# Shaping a nanobody against a DUF2624 protein

The target is a DUF2624 domain-containing protein from Lentibacillus.

Target sequence, possibly a single domain: MNDILKTIMMGKLKSLSEKELMGYARQYGFNLTQQEAQDMIAYIKQNQVDPFSEQGRTILFNDLASITDRQTAQKAERLFREIIKTYGIDHMF

Starting nanobody, numbered sequentially along the chain: QVQLVESGGALVQPGGSLRLSCAASGFTVSTAYARWYRQAPGKEREWVAGMLPIRGAISYEDSVKGRFTISRDDARNTVYLQMNSLKPEDTAVYYCNVKNRRDYWGQGTQVTVSS

Here is the predicted structure of the unmutated complex.
Amino acid sequence: MNDILKTIMMGKLKSLSEKELMGYARQYGFNLTQQEAQDMIAYIKQNQVDPFSEQGRTILFNDLASITDRQTAQKAERLFREIIKTYGIDHMF
Amino acid sequence: QVQLVESGGALVQPGGSLRLSCAASGFTVSTAYARWYRQAPGKEREWVAGMLPIRGAISYEDSVKGRFTISRDDARNTVYLQMNSLKPEDTAVYYCNVKNRRDYWGQGTQVTVSS
């Protein structure tokens, strides 16, 4: 059952649009340029990303820091941890 | 000082191929996020392709995926963009960009796809 939820979450991540990403970033207090958002979306869609393992998260947020900057990636990682804890799903990560 | 010099732009027929080069001096490209951008007349500059540092994860803008290939030659400290199956819509000035702590840009090289 956890594998089904992970598949759904990955499908949602892989279908994320540039406009949606910029909207979420603004909502959660960090700005992305259109070019950064386009770059991130292409990265997520065209590469293997694994947010469900610690090693996969380390690679993901380091790559996001390269695409944006270190502060933006640190904020995104912190927000990720708070969301999964708030929804009681941190056991999946 | 950091310097990026693009070359390889030319006039080419539709369906043709070109390879662009971006020779870097003053820093090591393998440790930076390397990107190509393009700007057509009267349009905003758009992202085309990126190669992440070290392990080199690669991404492309949808319209060039499958036709363009970004690559890197660490011995020559040079980034490349191989462009195949060129279309008139690919006509633009192409810019190399590398980023570590700061963004560095080249001056651009003109690609014209026309019969």

All structures and binding outcomes here are computed predictions, not experimental measurements.

## 1. Tyr33 and Arg55

Histidine in place of the binder's Tyr33, with serine in place of Arg55, has a strongly favorable predicted effect on binding. In CDR1, Tyr33 hydrogen-bonds to target Asp39 and lies against Asp39, Ser66 and Ile67; His33 keeps only the packing against Asp39. In CDR2, Ser55 trades arginine's salt bridge with target Asp63 for a hydrogen bond.

Elsewhere, some framework packing is lost, but binder Tyr37 gains a hydrogen bond to target Gln35, and binder Leu52 and Ala57 reach target Ile67 and Tyr43, respectively. Smaller side chains may let the nanobody settle better against the helices, though neither replacement can be credited alone. This mutant becomes the current lead.

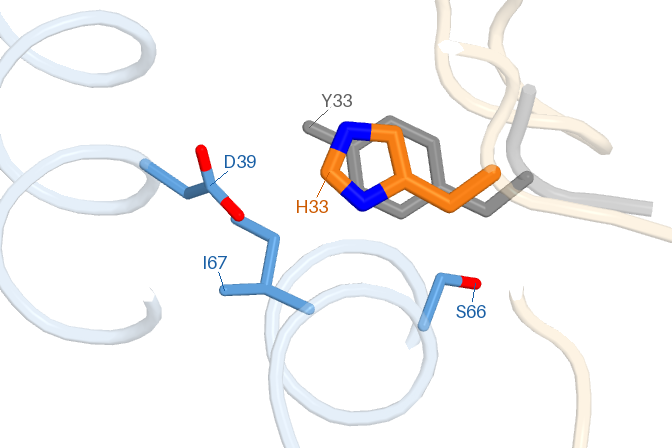
Histidine (new, orange) in place of binder Tyr33 (old, gray), with target Asp39, Ser66 and Ile67 (blue). In every panel, a dashed line is a polar contact in that particular model; a bond that most other predictions lack is treated as absent in the text.

## 2. Pro53

With histidine in place of Pro53, affinity is estimated to be far lower than the current lead's. This CDR2 proline rests against target Ser66, whereas histidine finds no lasting partner. Despite new framework contacts, binder His33 loses its packing against target Asp39, and binder Leu52 leaves target Ile67. Proline's rigid ring probably helps shape the loop for this surface.

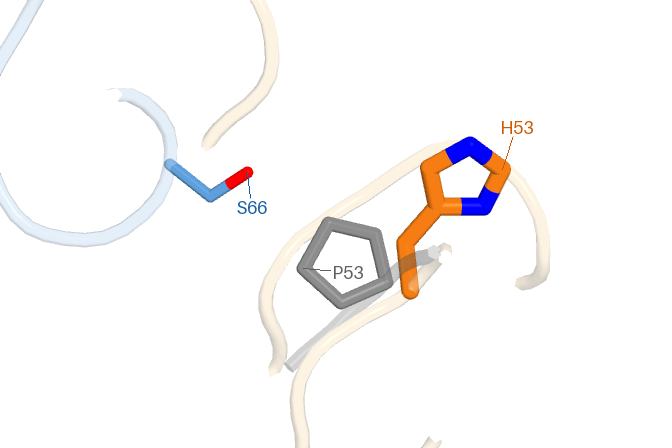
Histidine in place of binder Pro53, with target Ser66.

## 3. Arg35 and Asp103

Lysine in place of Arg35, with threonine in place of Asp103, is predicted to help binding. Lys35 in CDR1 preserves the salt bridge to target Asp39, and position 103 in CDR3 has no stable contact before or after. The contacts therefore leave the gain unexplained. Both replacements are carried forward.

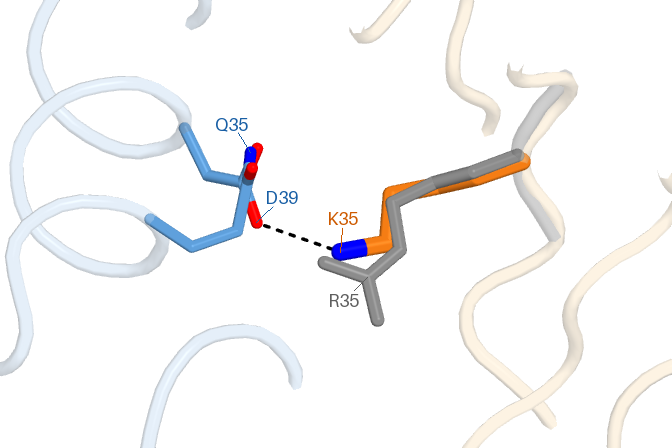
Lysine in place of binder Arg35, with target Gln35 and Asp39.

## 4. Ser55 and Lys99

Introduced together, aspartate in place of Ser55 and proline in place of Lys99 severely compromise predicted affinity. In the current lead, Ser55 hydrogen-bonds to target Asp63, and Lys99 in CDR3 to the target backbone at Ser66, Ile67 and Thr68. The mutant cannot be placed reliably on the target. Either replacement could be responsible: aspartate may repel Asp63, and proline cannot donate hydrogen bonds.

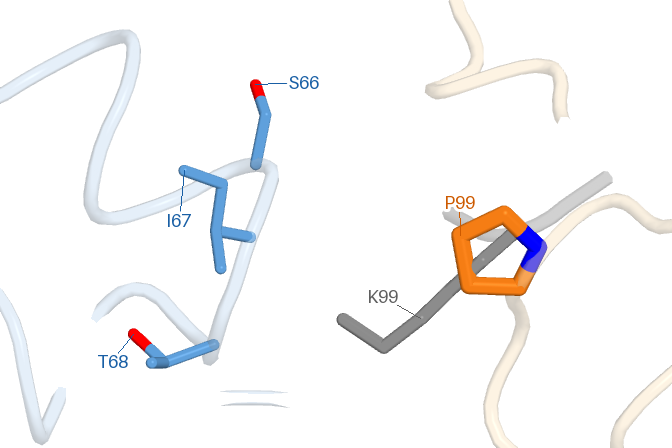
Proline in place of binder Lys99, overlaid on the current lead's pose, with target Ser66, Ile67 and Thr68.

## 5. Leu52 and Ser55

With isoleucine in place of Leu52 and phenylalanine in place of Ser55, the binder is expected to show a large loss in affinity. Leu52 in CDR2 nestles against target Tyr43, Asp63 and Ile67, while the mutant's binding geometry is uncertain. Isoleucine branches nearer the backbone and may fit this patch poorly, and phenylalanine puts a bulky ring where a hydroxyl bonds to target Asp63.

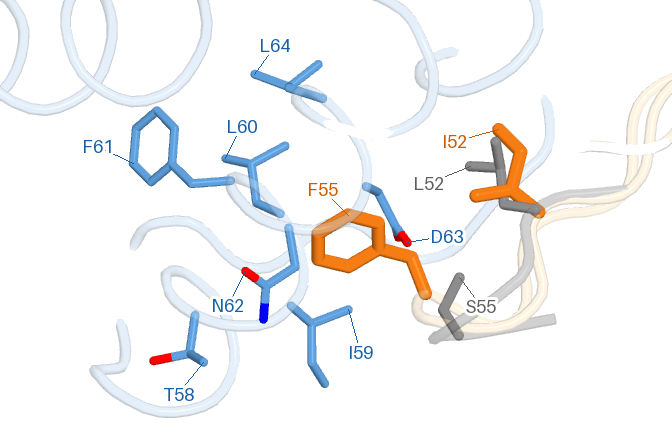
Isoleucine and phenylalanine in place of binder Leu52 and Ser55, overlaid on the current lead's pose, with target Thr58 through Leu64.

## 6. Leu52 and Ser59

For the mutant with tyrosine in place of Leu52 and aspartate in place of Ser59, predicted affinity falls steeply. Ser59 in CDR2 touches target Ala42 and hydrogen-bonds to its backbone and to target Asn47. No dependable complex emerges for the mutant. Tyrosine may crowd leucine's site, or aspartate may bring an unpaired charge against the helix.

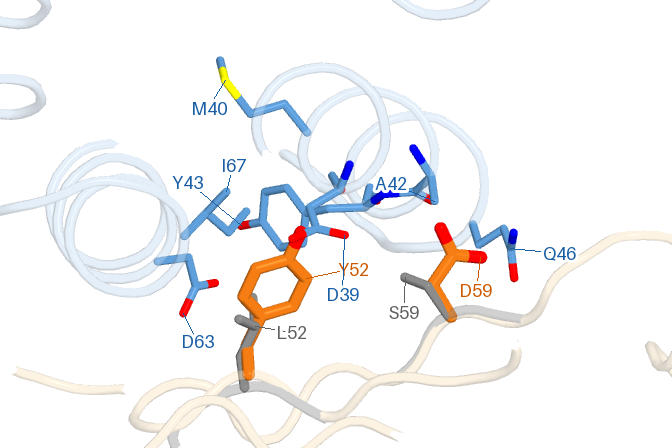
Tyrosine and aspartate in place of binder Leu52 and Ser59, overlaid on the current lead's pose, with target Ala42, Tyr43, Asp63 and Ile67.

## 7. Pro53 and Ser55

The computed effect of phenylalanine in place of Pro53 and lysine in place of Ser55 is strongly unfavorable. The original residues contact target Ser66 and Asp63, respectively, and the new contacts cannot be assigned with confidence. Lysine could in principle pair with Asp63, but its length, or the removal of proline as in mutant 2, may outweigh that attraction.

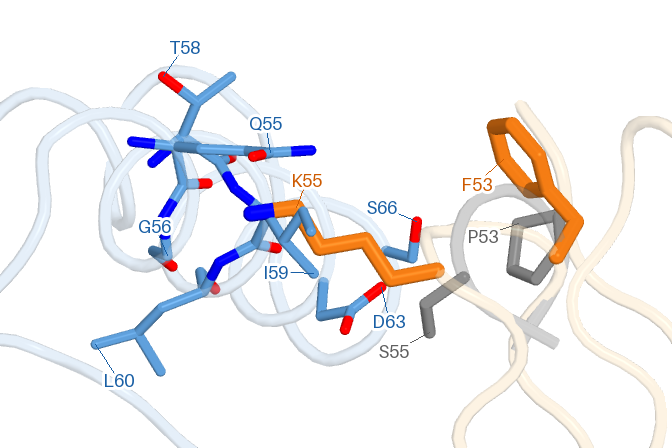
Phenylalanine and lysine in place of binder Pro53 and Ser55, overlaid on the current lead's pose, with target Ile59, Asp63 and Ser66.

## 8. Ser55 and Ser59

With threonine in place of Ser55 and arginine in place of Ser59, estimated affinity is far below the current lead's. How this mutant would sit on the target is unresolved. Threonine retains a hydroxyl for target Asp63, whereas arginine needs much more room than serine beside target Ala42. Arginine is thus the likelier cause, although the pair cannot be separated.

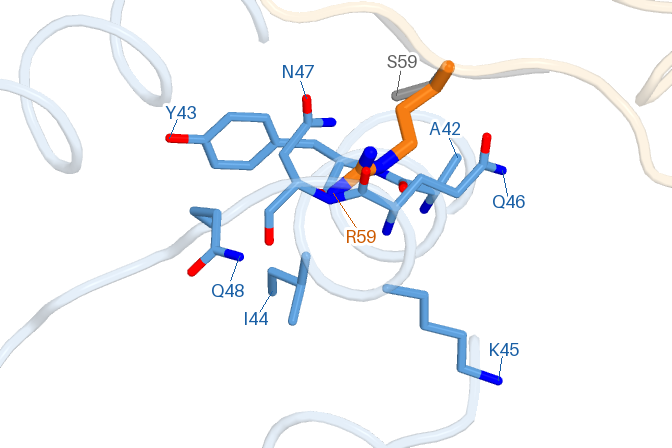
Arginine in place of binder Ser59, overlaid on the current lead's pose, with target Ala42 through Gln48.

## 9. Ile54

Threonine in place of Ile54 is predicted to be binding-neutral. This CDR2 isoleucine has no persistent target contact, and threonine only grazes target Asn62, Asp63 and Ser66. The position seems peripheral enough to accept a hydroxyl at little cost. Mutant 3 remains the current lead.

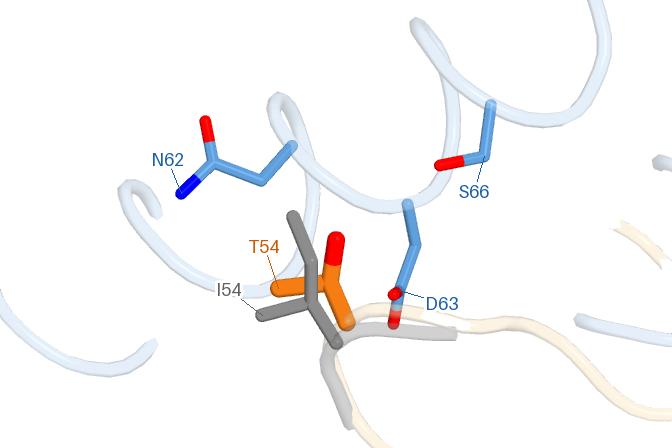
Threonine in place of binder Ile54, with target Asn62, Asp63 and Ser66.

## 10. Lys35 and Leu52

Introduced into the binder, serine in place of Lys35 and phenylalanine in place of Leu52 greatly weaken modelled affinity. Phe52 keeps leucine's target partners, Tyr43, Asp63 and Ile67, but Ser35 gives up the salt bridge to target Asp39. Binder His33 now hydrogen-bonds to that aspartate, while hydrogen bonds from binder Tyr37 to target Gln35 and binder Ser59 to target Ala42 disappear. The missing charge pair is a plausible cause, though the larger ring may also shift the fit.

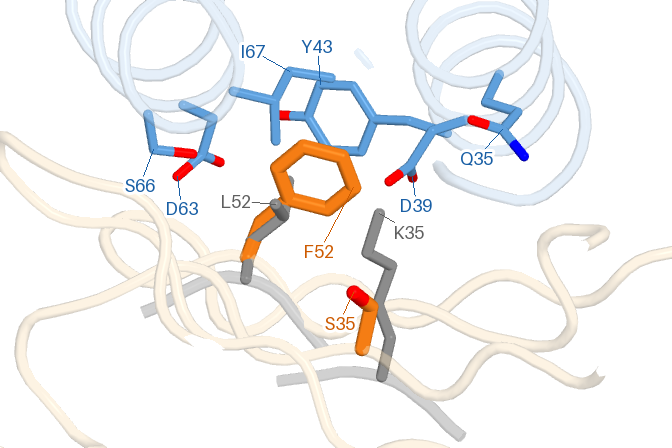
Serine and phenylalanine in place of binder Lys35 and Leu52, with target Asp39, Tyr43, Asp63 and Ile67.

## 11. Ser59

With alanine in place of Ser59, the binder is expected to gain affinity over the current lead. Serine's hydrogen bonds to target Ala42 and Asn47 vanish, and the methyl group tucks against target Ala42, Tyr43 and Gln46. Target Tyr43 also gains packing with binder His33 and hydrogen bonds to both His33 and the backbone of binder Met51.

An interface hydrogen bond must repay the cost of stripping water from its partners, so a snug nonpolar contact may be worth more here. This mutant becomes the current lead.

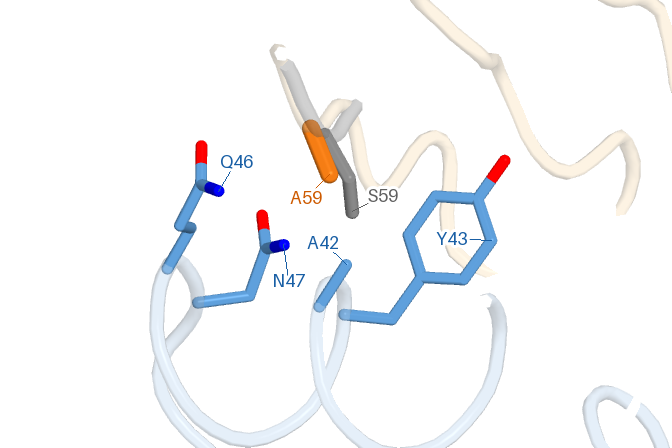
Alanine in place of binder Ser59, with target Ala42, Tyr43, Gln46 and Asn47.

## 12. Lys35 and Ala59

With arginine in place of Lys35 and serine in place of Ala59, predicted affinity falls. Arg35 keeps the salt bridge to target Asp39 and Ser59 recovers its earlier hydrogen bonds, but binder His33 loses hold of target Tyr43 and Ile67. This agrees with the preference for alanine in mutant 11, although arginine's share is unknown.

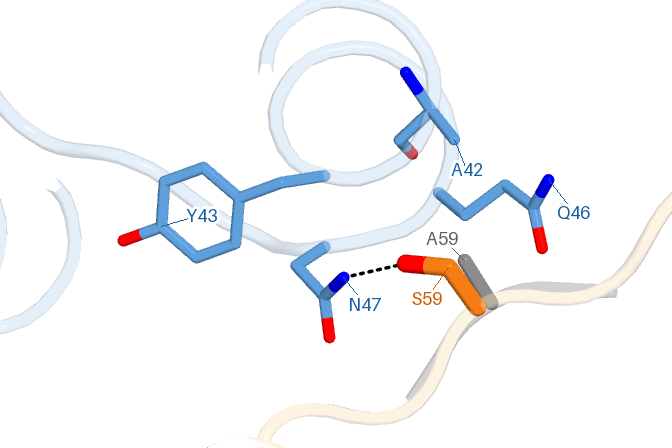
Serine in place of binder Ala59, with target Ala42, Tyr43, Gln46 and Asn47.

## 13. Lys35 and Ile54

Aspartate in place of Lys35, with valine in place of Ile54, has a very unfavorable predicted effect on binding. In the current lead, Lys35 pairs with target Asp39 and Ile54 now leans on target Asn62. The mutant yields no trustworthy arrangement. Since position 54 has already tolerated threonine, suspicion falls on the charge reversal, which would set one carboxylate against another.

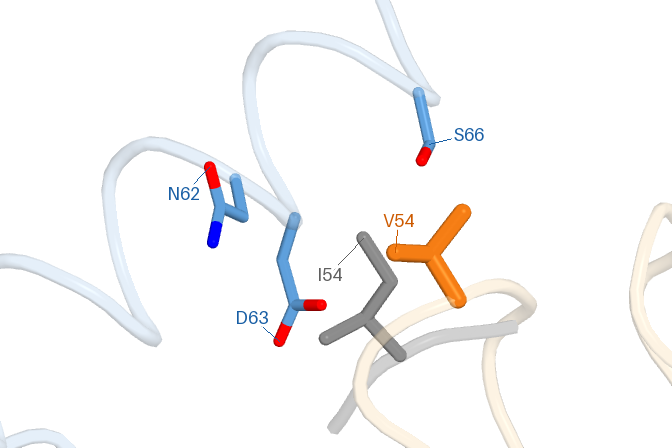
Valine in place of binder Ile54, with target Asn62, Asp63 and Ser66.

## 14. Ala59

With isoleucine in place of Ala59, affinity is estimated to be far lower than the current lead's. Alanine fits against target Ala42, Tyr43 and Gln46, but the isoleucine mutant has no well-defined placement. Both side chains are nonpolar, so size and shape probably decide the matter: there seems to be little room against this helix.

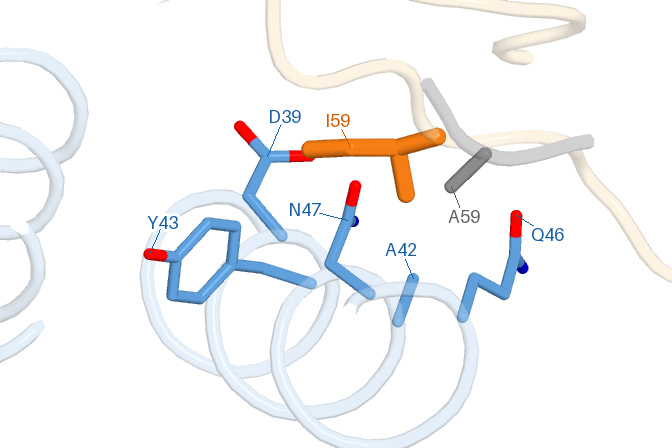
Isoleucine in place of binder Ala59, with target Ala42, Tyr43 and Gln46.

## 15. Ala34

For this binder, lysine in place of Ala34 is computed to be binding-neutral. Both residues merely brush target Tyr43. Although this CDR1 position lies between binder His33 and Lys35, its side chain probably points away from the interface. The current lead keeps alanine.

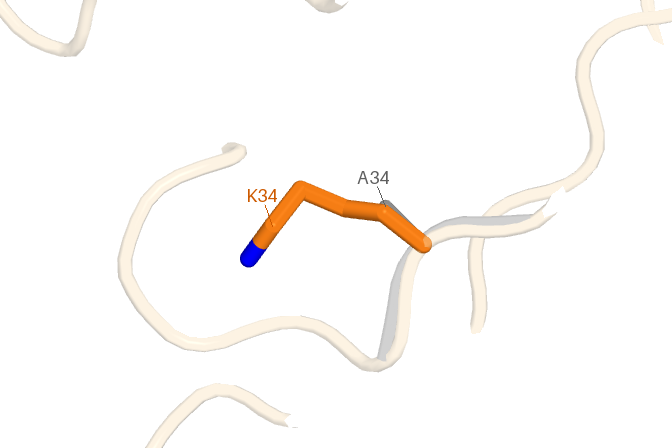
Lysine in place of binder Ala34, with no target residue close enough to draw.

## 16. His33 and Ile54

Introduced together, arginine in place of His33 and leucine in place of Ile54 sharply reduce predicted affinity. Leu54 still touches target Asn62. Arg33 forms a salt bridge with target Asp39 and stays against Ile67, but lacks histidine's packing and hydrogen bond with target Tyr43. A further charge pair may be poor compensation when binder Lys35 already serves that aspartate, though leucine could also contribute to the loss.

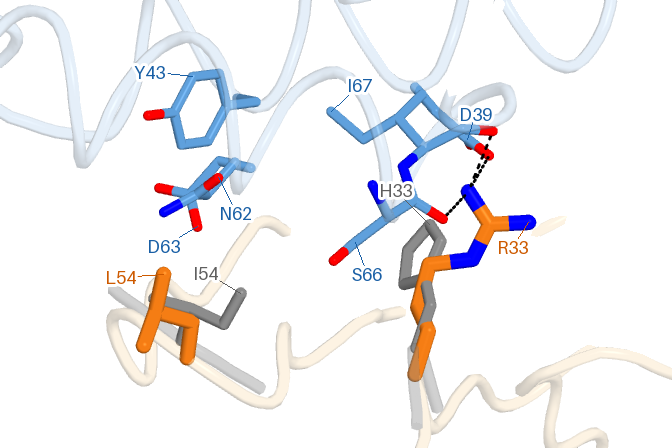
Arginine and leucine in place of binder His33 and Ile54, with target Asp39, Tyr43, Asn62 and Ile67.

## 17. Ile58 and Ala59

With methionine in place of Ile58 and proline in place of Ala59, a large loss in affinity is expected. The backbone of Ile58 in CDR2 hydrogen-bonds to Asn47 in a target loop; Met58 only skims target Gln46 and Asn47. Pro59 keeps target Ala42 and Tyr43 but loses Gln46, and binder His33 exchanges target Asp39 and Tyr43 for Ser66. Proline may distort this stretch of backbone, but its effect is not separated from methionine's.

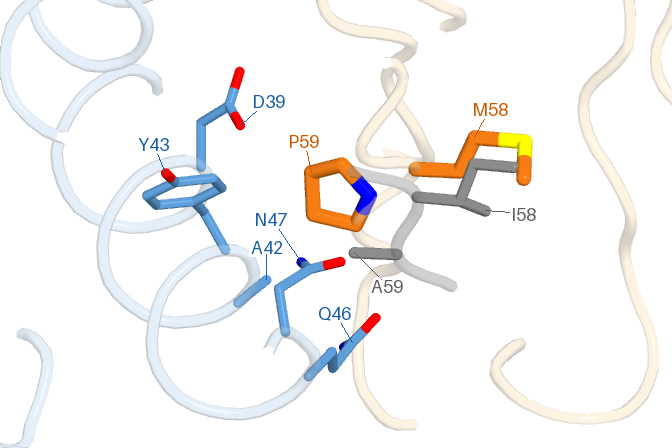
Methionine and proline in place of binder Ile58 and Ala59, with target Ala42, Tyr43, Gln46 and Asn47.

## 18. Ala34 and Leu52

For the mutant with isoleucine in place of Ala34 and aspartate in place of Leu52, computed affinity drops far below the current lead's. Ala34 hardly meets the target, whereas Leu52 covers target Tyr43, Asp63 and Ile67. The new complex is too uncertain to interpret. Aspartate would plausibly forfeit that packing and repel Asp63, and isoleucine might also disturb the nanobody's core.

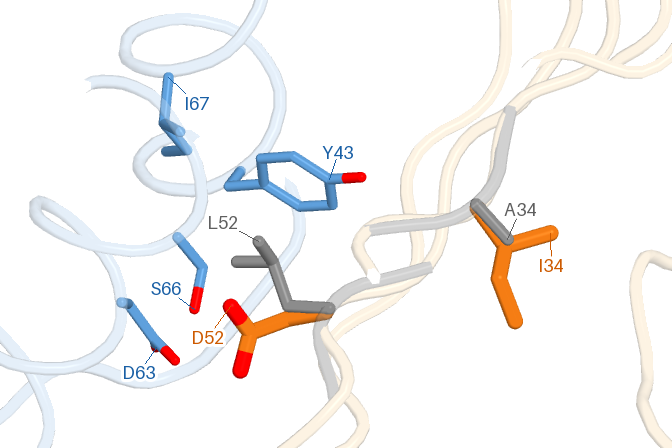
Isoleucine and aspartate in place of binder Ala34 and Leu52, overlaid on the current lead's pose, with target Tyr43, Asp63 and Ile67.

## 19. Ile54

Valine in place of Ile54 has essentially no predicted effect on binding. The shorter side chain still meets target Asn62, and binder His33 adds a contact with target Ser66. Because valine alone is tolerated, the loss in mutant 13 points to aspartate at binder position 35. The current lead is unchanged.

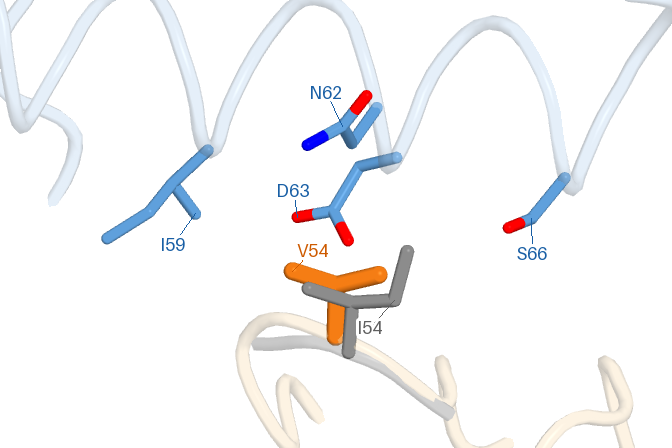
Valine in place of binder Ile54, with target Ile59, Asn62, Asp63 and Ser66.

## The final design and what the target wants

The best design is mutant 11, which carries His33, Lys35, Ser55, Ala59 and Thr103. It is predicted to bind far better than the starting nanobody, through a confidently modelled interface.

Final sequence: QVQLVESGGALVQPGGSLRLSCAASGFTVSTAHAKWYRQAPGKEREWVAGMLPISGAIAYEDSVKGRFTISRDDARNTVYLQMNSLKPEDTAVYYCNVKNRRTYWGQGTQVTVSS

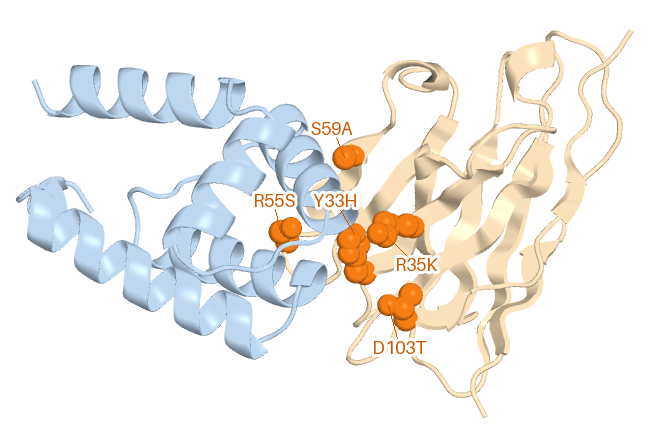
The final complex, with the target pale blue, the binder pale orange and side chains that differ from the start as orange spheres.

In CDR1, the predictions favor a positive charge at binder position 35, opposite target Asp39. Beside it, they favor designs with the compact, polar ring of His33, which reaches target Asp39, Tyr43 and Ile67.

In CDR2, the clearest preferences, each tested alone, are a tiny nonpolar alanine at 59, against target Ala42, Tyr43 and Gln46, and proline at 53, against target Ser66. The favored design also has medium-sized, nonpolar Leu52 against target Tyr43, Asp63 and Ile67, and small, polar Ser55 bonded to target Asp63. Evidence for binder positions 33, 52 and 55 comes only from paired replacements.

Hydrogen bonds complete the modelled interface. Binder Tyr37 engages target Gln35, binder Lys99 reaches the backbone of target Thr68, and the binder backbone at Met51, Ile58 and Tyr60 meets target Tyr43, Asn47 and Gln46, respectively. Binder position 54 accepts threonine or valine, and 34 accepts lysine, without predicted gain.

The predictions argue against a negative charge facing target Asp39 and probably Asp63, bulk at binder position 59, and the loss of binder Pro53. More tentatively, they disfavor proline at binder positions 59 and 99. Overall, they favor a close fit against the target's helices, anchored by the salt bridge to Asp39.